# A nanobody against a Sulfolobaceae GGDEF domain-containing protein

The target was a GGDEF domain-containing protein from Sulfolobaceae, possibly a single domain of it: MDGIKAGLLKLKEITQDVKVFRFEDQYTLVGIAKVGCRDKSKIVDAVLDEVYKHGDEFNLTILLLTRDSFEKIKDSLGEDITERVLAGSEEVL

The starting nanobody, numbered sequentially along its chain, was: QVQLQESGGGLVQAGGSLRLSCTVSGRLSKTSAVGWFRQAAGKGREFVAAMIWSIEETYHTDSVKGRFTISKDSAKNTMYLQMNSLKPEDTAVYYCAHSSFPNFQGRAERYDNWGQGTQVTVSS

The two are predicted to dock like this:
Amino acid sequence: MDGIKAGLLKLKEITQDVKVFRFEDQYTLVGIAKVGCRDKSKIVDAVLDEVYKHGDEFNLTILLLTRDSFEKIKDSLGEDITERVLAGSEEVL
Amino acid sequence: QVQLQESGGGLVQAGGSLRLSCTVSGRLSKTSAVGWFRQAAGKGREFVAAMIWSIEETYHTDSVKGRFTISKDSAKNTMYLQMNSLKPEDTAVYYCAHSSFPNFQGRAERYDNWGQGTQVTVSS
Repeated sequence: MDGIKAGLLKLKEITQDVKVFRFEDQYTLVGIAKVGCRDKSKIVDAVLDEVYKHGDEFNLTILLLTRDSFEKIKDSLGEDITERVLAGSEEVL
Repeated sequence: QVQLQESGGGLVQAGGSLRLSCTVSGRLSKTSAVGWFRQAAGKGREFVAAMIWSIEETYHTDSVKGRFTISKDSAKNTMYLQMNSLKPEDTAVYYCAHSSFPNFQGRAERYDNWGQGTQVTVSS
């Protein structure tokens, strides 16, 4: 919750187009970026580090996708909770 | 159940190349990833590279970026790891693995199905 929001905001430092989805107890953070990002693993590590600063444990997946790839799978990621997460730190619970 | 079979390992000199294959059978979801991990002697399994099967988005660990390329032949249900500019520190057993909800942060416990592994040995 606070950790998910922190992770999402950290991802926004890399790309403005970010989303978070929930399917059951699985959370998926998505950054929609241009192709050829050489820093994918560093970005994932930085986002995880930010999440862990808040002490939260989640079933968490972090994806860096092109727009085309995101559109192909977005309906399989569950509920888009991005606005709820950004609006309030506890609303996700 | 997803099943995975690796092949293509062997002995190669430093600077050389190998291509590993992973044949995938069973039903995959749109979120499924198939990827490569490696395990050097006395170490845990280290993430190497993976793709989301349906959309072919790929992820590589930093240590292999630029040297290893992951790809798929959809007609053959086979994933490849092209390994170039091999170094002795690439010596390991390489495993193909599947996850229904992928994690590209090197978390082997997020992968549910594993092949038997194929040995890659890089001599100096």

All structures and binding outcomes here were predicted by computation, and none was measured.

## CDR1 and the aromatic residues of CDR3

The first trial paired Lys30→Arg in CDR1 with Phe101→Tyr in CDR3, and was predicted to stabilize the complex. Lys30 had only grazed the target, whereas arginine lay against target Ile73 and hydrogen-bonded to the Lys72 backbone. Tyr101 kept the phenylalanine's contacts with target Phe23 and Gln26, reached Leu77, and added hydrogen bonds to Thr28 and the Leu77 backbone. The binder also moved on the target, so credit was hard to divide. Both edits entered the running best.

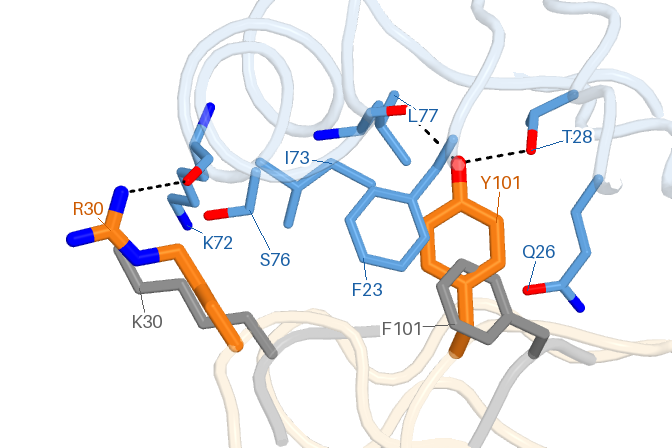
Phe101→Tyr and Lys30→Arg near target Phe23, Thr28, Lys72 and Leu77, with old side chains gray, new ones orange and target residues blue. Only one of the repeated predictions is pictured each time, with dashes for its possible hydrogen bonds; the discussion ignores those that don't recur across predictions.

The second trial, Ile55→Asp in CDR2 with Tyr101→Asn, scored far below the running best. The variant could not be placed reliably, leaving only the old contacts to reason from. Ile55 had rested on the target helix carrying Ser69, Lys72 and Ile73. Putting a charge there while removing the ring at 101 probably sacrificed nonpolar contact at both sites.

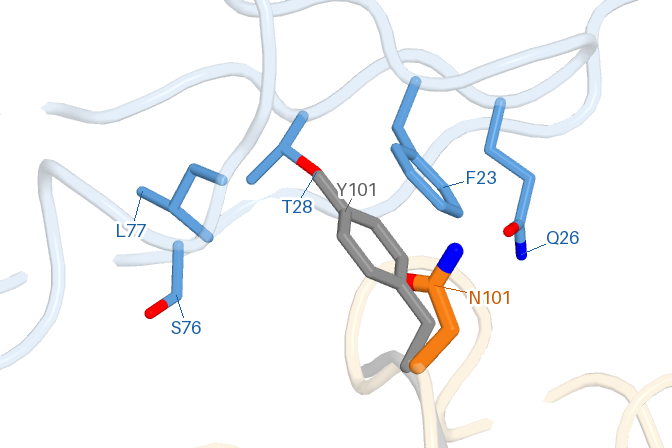
Tyr101→Asn near target Phe23, Gln26 and Leu77, with the variant laid onto the earlier design's pose.

The third trial combined Glu57→Val in CDR2 with Tyr101→Arg, Gln105→Leu and Arg110→Lys in CDR3. It was predicted to destabilize the complex greatly, and its binding position was uncertain. Glu57 had formed a salt bridge with target Lys40, and Gln105 a hydrogen bond to the target's Ile62 backbone. Neither hydrophobic replacement could do that with its side chain, although no single edit could be blamed.

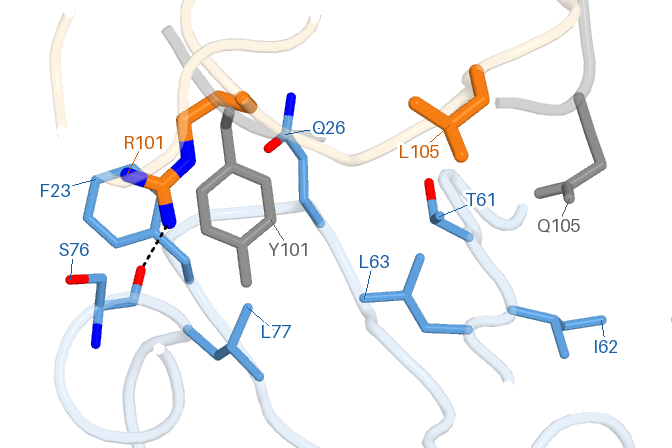
Tyr101→Arg and Gln105→Leu near target Phe23, Gln26, Ile62 and Leu63.

In the fourth trial, Arg30→Tyr with Tyr101→Asn scored far below the running best. Tyr30 touched target Ile73 and Ser76 but lacked the arginine's bond to Lys72. As the binder settled differently, Asn101 hydrogen-bonded to target Thr61 and gave up all the tyrosine's contacts. A small amide was probably a poor substitute for a ring spanning Phe23 and Leu77.

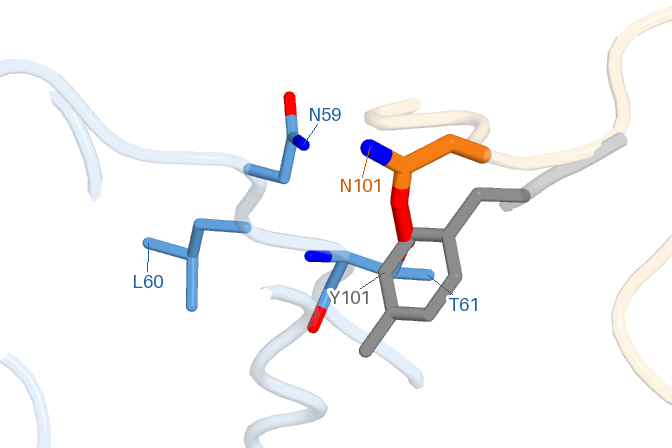
Tyr101→Asn near target Asn59, Leu60 and Thr61, with the old binder laid onto the new pose.

## CDR2 and the neighboring CDR3 contacts

The fifth trial made one edit in CDR2, Ile52→Leu, which was predicted to destabilize the complex strongly. Both isomers touched target Leu63, so the local contacts did not explain the result. Elsewhere, hydrogen bonds were exchanged, with binder Gln105 losing the one to target Ile62. Isoleucine's branch close to the backbone may have helped hold CDR2 in shape.

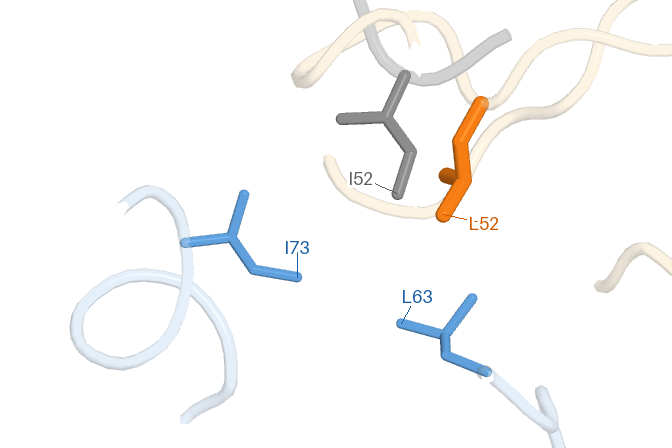
Ile52→Leu beside target Leu63 and Ile73.

Ile55→Gln, Tyr101→Met, Gln105→Tyr and Arg110→Lys made up the sixth trial, which scored far below the running best. No dependable arrangement of the complex emerged. The edits put a polar group against the target's Ile73 helix, removed the ring and hydroxyl at 101, and brought a bulky ring to where Gln105 had fitted beside target Val44 and Leu48. Any of these might have mattered.

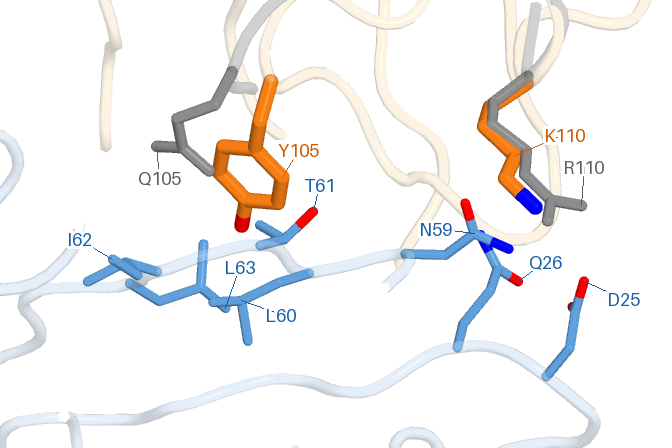
Gln105→Tyr and Arg110→Lys near target Asp25, Asn59 and Ile62, with the variant laid onto the earlier design's pose.

The seventh trial, Glu57→Asp, was predicted to destabilize the complex. Aspartate retained both the salt bridge to target Lys40 and the contact with target Leu65. However, binder Tyr59 moved from target Val44 toward Lys40, and binder Lys65 lost its hydrogen bond to target Ser41. Reaching the same partner with a shorter acid may have pulled its neighbors out of place.

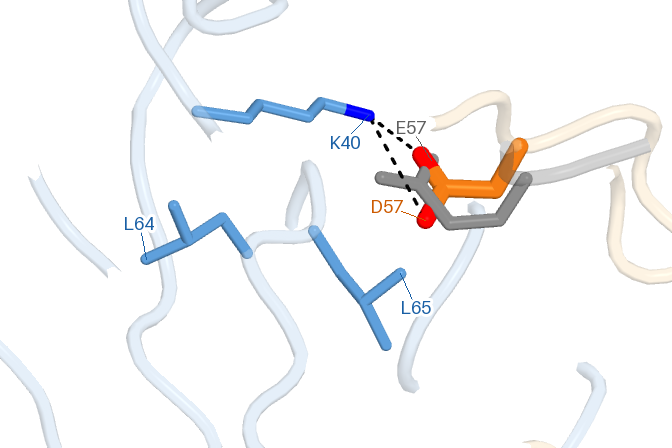
Glu57→Asp beside target Lys40, Leu64 and Leu65.

With Ile52→Met and the CDR3 edit Asn103→Pro, the eighth trial scored far below the running best. Methionine kept target Leu63 and also reached Ile73, while proline, like asparagine, only brushed target Thr61. Binder Tyr59 and Gln105 both lost touch with target Val44. A more flexible side chain at 52 or a constrained backbone at 103 could have been responsible.

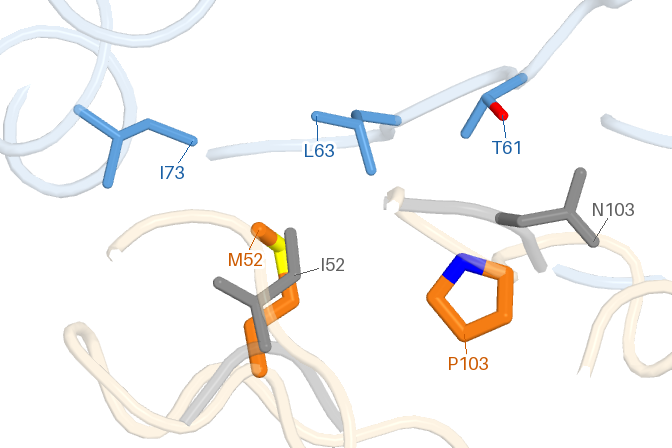
Ile52→Met and Asn103→Pro near target Thr61, Leu63 and Ile73.

The ninth trial was the reversion Tyr101→Phe, and the prediction was a large destabilization of the complex. Phenylalanine held on to target Gln26 alone, losing contact with Phe23 and Leu77 along with the hydrogen bonds to Thr28 and the Leu77 backbone. Because Arg30 stayed, this trial isolated the value of the hydroxyl, which apparently anchored the ring at this partly polar site.

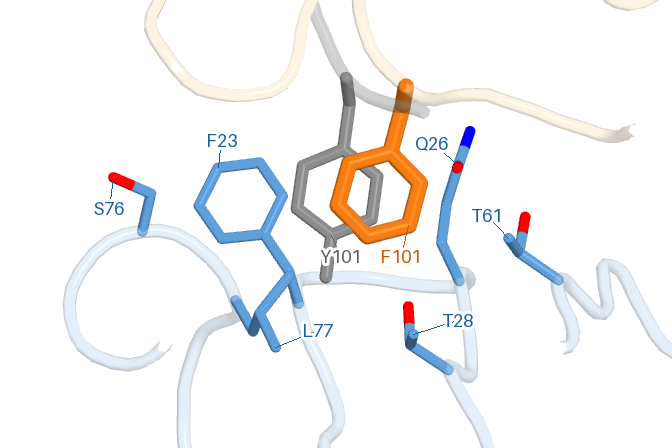
Tyr101→Phe among target Phe23, Gln26, Thr28 and Leu77.

In the tenth trial, Tyr59→Trp in CDR2 and Asn103→Gly scored far below the running best. Tyr59 had sat against target Ser41 and Val44, but the larger tryptophan made only glancing contact with Lys40, Val44 and Ile62. Glycine remained at the fringe of the target. The indole may have fitted the helix poorly, or glycine may have loosened CDR3.

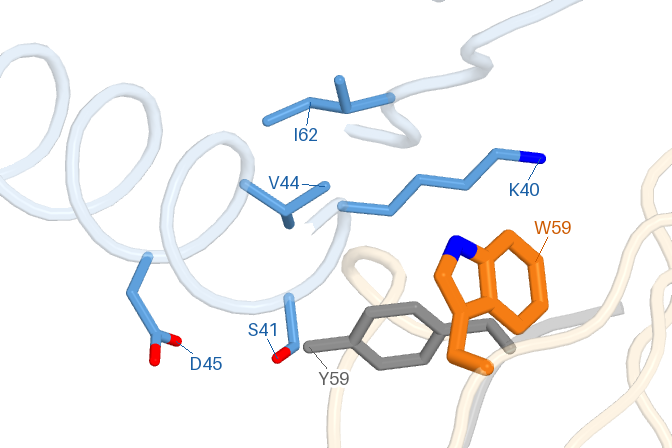
Tyr59→Trp near target Lys40, Ser41, Val44 and Asp45.

The eleventh trial brought together Glu57→Phe, Tyr59→Val, Tyr101→Val and Phe104→Asn, and was predicted to destabilize the complex severely. The variant had no trustworthy placement. It lacked the acid that had paired with target Lys40 and the rings that had met target Val44, Phe23 and Leu63, too much at once to assign a cause.

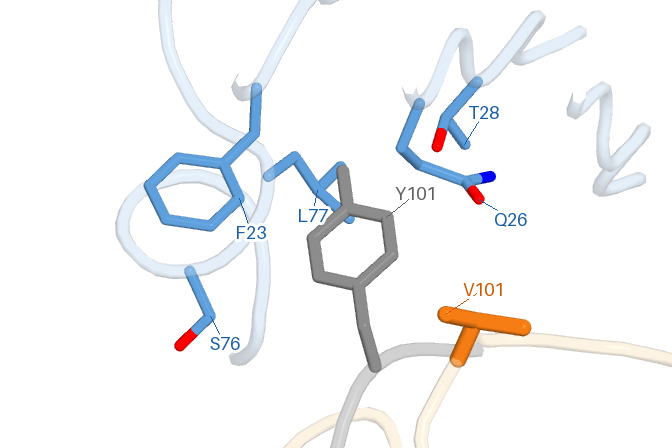
Tyr101→Val near target Phe23, Gln26, Thr28 and Leu77.

## CDR3 along the target's Thr61 strand

The twelfth trial, Phe104→Leu in CDR3, scored above the running best. Phenylalanine had leaned on target Thr61 and Leu63. Leucine kept the Leu63 contact and hydrogen-bonded to Thr61 through its own backbone, suggesting that a smaller hydrophobic group let the loop sit closer. Binder Pro102 also met Thr61, and binder Tyr59 bonded to target Asp45. Tyr101 traded target Thr28 and Leu77 for a hydrogen bond to Glu24, so its polar partner could evidently vary. Leu104 joined the running best.

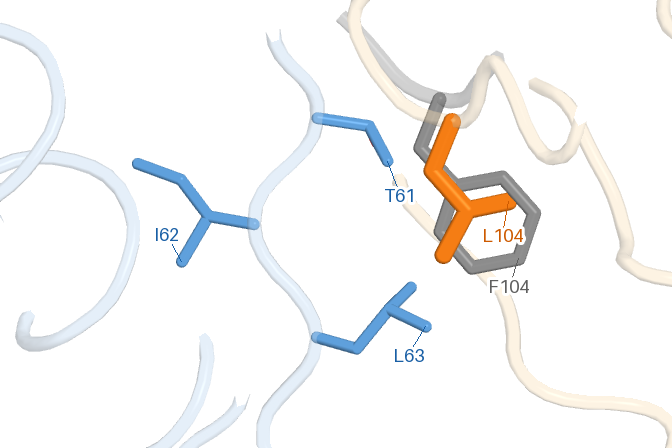
Phe104→Leu beside target Thr61, Ile62 and Leu63.

Ser100→Pro with Arg110→Lys, the thirteenth trial, was predicted to destabilize the complex. Neither residue at 100 made lasting contact with the target. Lysine preserved the arginine's salt bridge to target Asp25 and hydrogen-bonded to Asn59 instead of Gln26. That exchange explained little, and proline might also have strained CDR3.

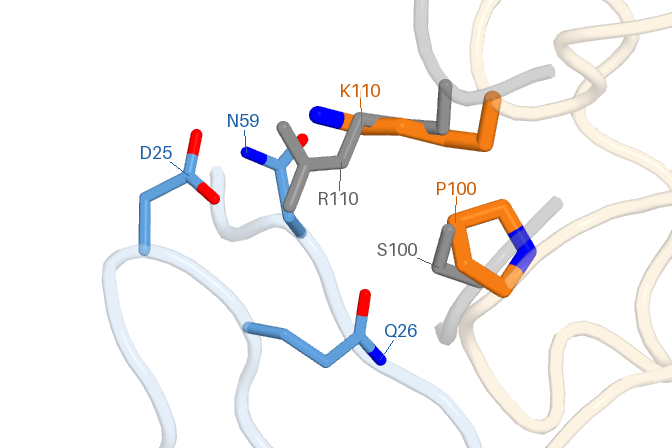
Arg110→Lys and Ser100→Pro, with target Asp25, Gln26 and Asn59.

The fourteenth trial, Asn103→Phe, scored far below the running best. Asparagine had only skimmed target Gln26 and Thr61, and the ring made firmer contact with Gln26. Yet binder Pro102 slid from target Thr61 to Leu63, Tyr101 lost target Glu24, and Tyr59 lost target Asp45. The added bulk seemed to gain a local contact by displacing the loop.

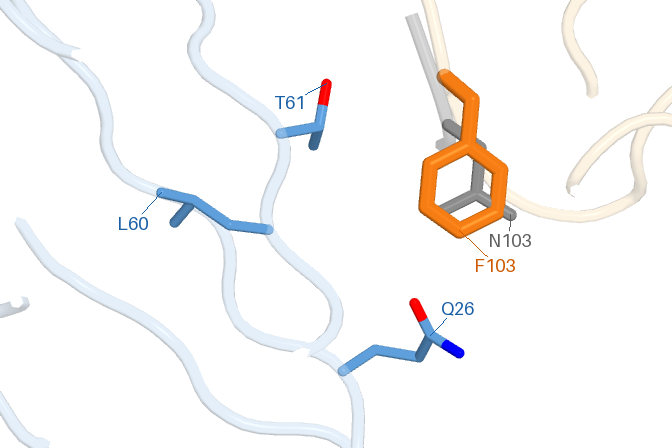
Asn103→Phe near target Gln26, Leu60 and Thr61.

For the fifteenth trial, Ala108→Ser in CDR3 with Arg110→Lys, the prediction was a destabilized complex. Position 108 had no persistent target contact before or after. Lys110 still paired with target Asp25 and touched Asn59, but the arginine's hydrogen bond to Gln26 was gone. That loss may have contributed, though an effect of serine on the loop could not be excluded.

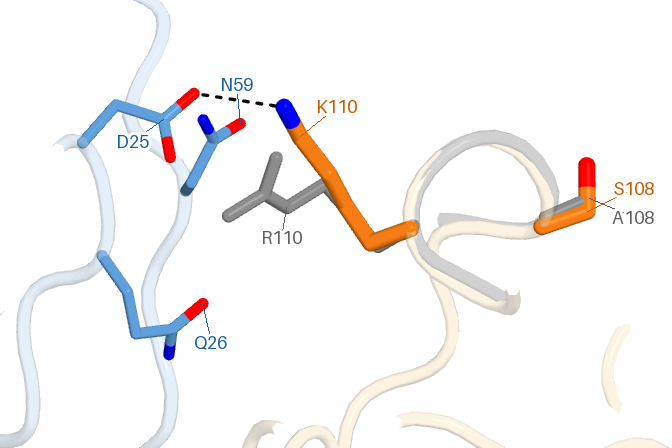
Arg110→Lys and Ala108→Ser, with target Asp25, Gln26 and Asn59.

The sixteenth trial combined Ala33→Thr in CDR1 with Ser99→Ala, Arg107→Ser and Arg110→Lys in CDR3, and was predicted to stabilize the complex. Positions 33 and 99 made no regular contact with the target, and Ser107 gave up the arginine's hydrogen bond to target Asn59. Lys110 kept the Asp25 salt bridge and lay against target Gln26 and Asn59. Meanwhile, Tyr101 left target Glu24 and recovered its bonds to Thr28 and the Leu77 backbone.

The gain may therefore have been indirect, through loop shape. No edit was isolated, and Lys110 had also appeared in lower-scoring variants. All four edits were carried into the running best.

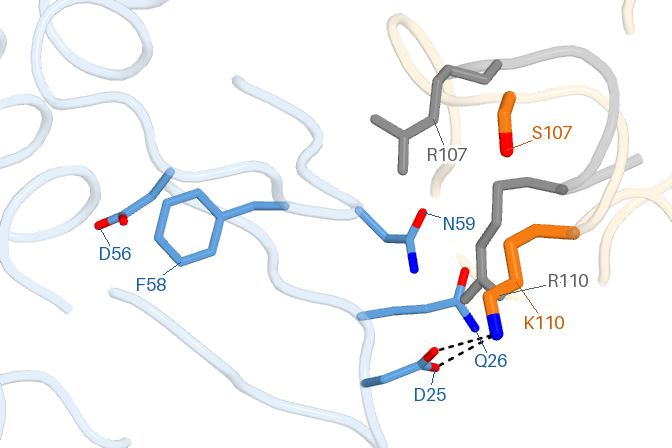
Arg110→Lys and Arg107→Ser near target Asp25, Gln26 and Asn59.

## The Leu63 patch and its surroundings

In the seventeenth trial, Tyr101→Arg with Leu104→Tyr scored far below the running best. Arg101 still touched target Phe23 and hydrogen-bonded to Gln26 and the backbones of Ser76 and Leu77, but it lost Thr28 and the close fit against Leu77. Tyr104 kept target Leu63 while losing Thr61, backbone bond included. The new polar contacts apparently could not make up for the poorer fit.

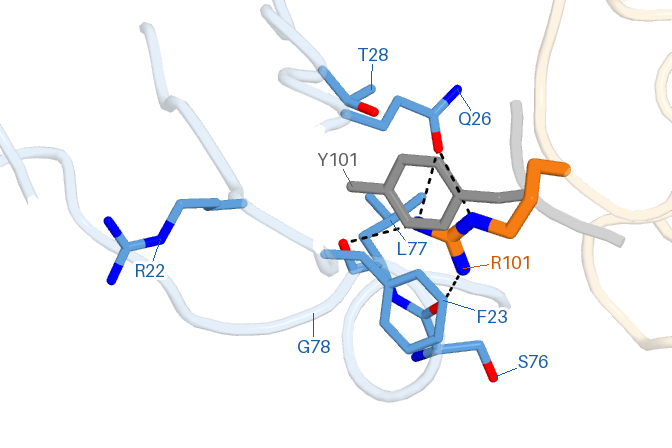
Tyr101→Arg near target Phe23, Gln26, Ser76 and Leu77.

The eighteenth trial, Leu104→Val, was predicted to destabilize the complex greatly. Valine came only loosely near target Thr61, Ile62 and Leu63, without leucine's backbone hydrogen bond. Binder Tyr59 also lost target Val44 and Asp45. Set beside phenylalanine, this suggested a narrow size preference, with the ring too bulky and valine too short.

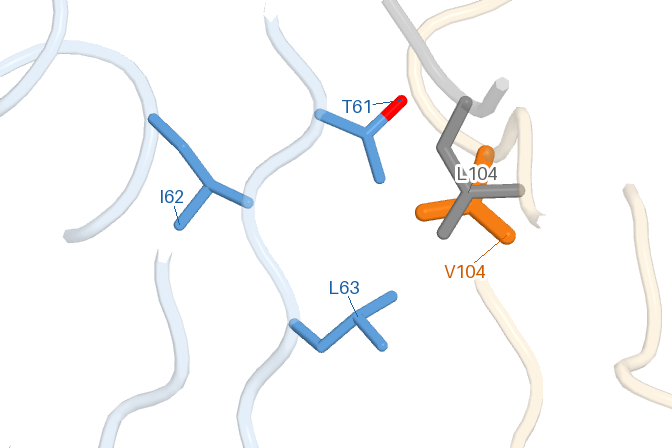
Leu104→Val beside target Thr61, Ile62 and Leu63.

Arg30→Phe, Ile52→Pro, Glu57→Leu and Asn103→Asp formed the nineteenth trial, which scored far below the running best. Where this variant would sit was unclear. Arg30 had by then been only lightly engaged, but Ile52 had touched target Leu63, Glu57 had paired with Lys40, and the Asn103 backbone had bonded to Thr61. Losing the salt bridge and forcing proline into CDR2 were plausible, unseparated causes.

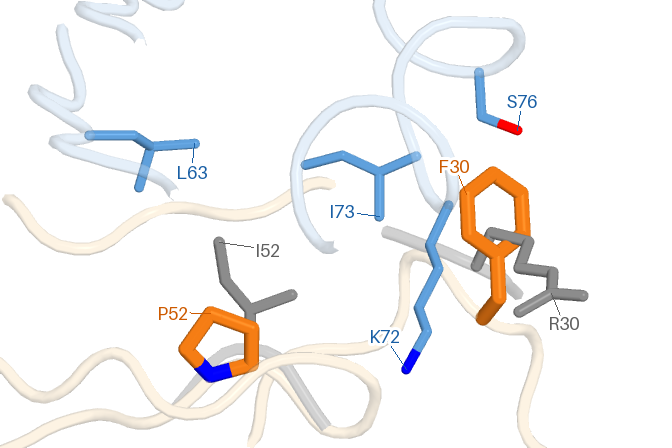
Arg30→Phe and Ile52→Pro near target Leu63, Lys72 and Ile73, with the variant laid onto the earlier design's pose.

## The whole interface

The best design overall came from the sixteenth trial and carried Lys30→Arg, Ala33→Thr, Ser99→Ala, Phe101→Tyr, Phe104→Leu, Arg107→Ser and Arg110→Lys. It scored far above the starting nanobody, and its interface was modelled with confidence.

Its sequence was: QVQLQESGGGLVQAGGSLRLSCTVSGRLSRTSTVGWFRQAAGKGREFVAAMIWSIEETYHTDSVKGRFTISKDSAKNTMYLQMNSLKPEDTAVYYCAHASYPNLQGSAEKYDNWGQGTQVTVSS

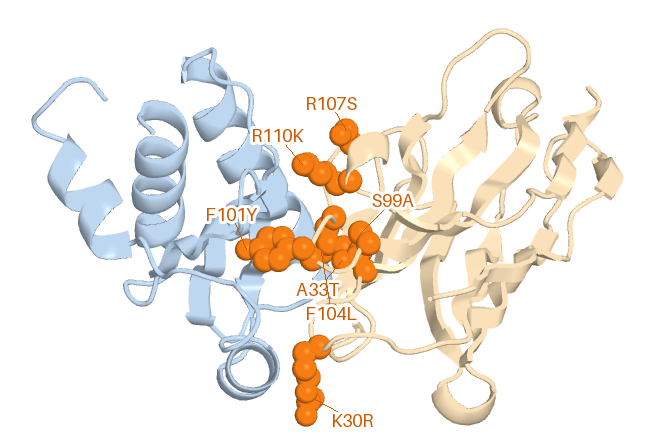
The final complex, with the target pale blue, the binder pale orange and side chains that differ from the start shown as orange spheres.

In CDR3, the predictions favored tyrosine at 101, with a ring to cover target Phe23, Gln26 and Leu77 and a hydroxyl to find a polar partner. They favored leucine at 104, against target Leu63, with the backbone of binder residues 102 to 104 hydrogen-bonding to target Thr61. Single edits supported both choices. Gln105 bonded to the target's Ile62 backbone, and a positive charge at 110 met target Asp25, though neither was tested alone.

In CDR2, the predictions favored isoleucine at 52 against target Leu63 and the reach of glutamate at 57 toward target Lys40. With weaker evidence, they favored keeping hydrophobic Ile55 on the target's Ile73 helix and Tyr59 beside target Val44 and Asp45.

They disfavored removing the hydroxyl at 101, phenylalanine at 103, and either phenylalanine or valine at 104. Even Ile52→Leu and Glu57→Asp scored lower while keeping their own contacts, so a conservative edit was no guarantee, and an added contact could be outweighed by changes around it.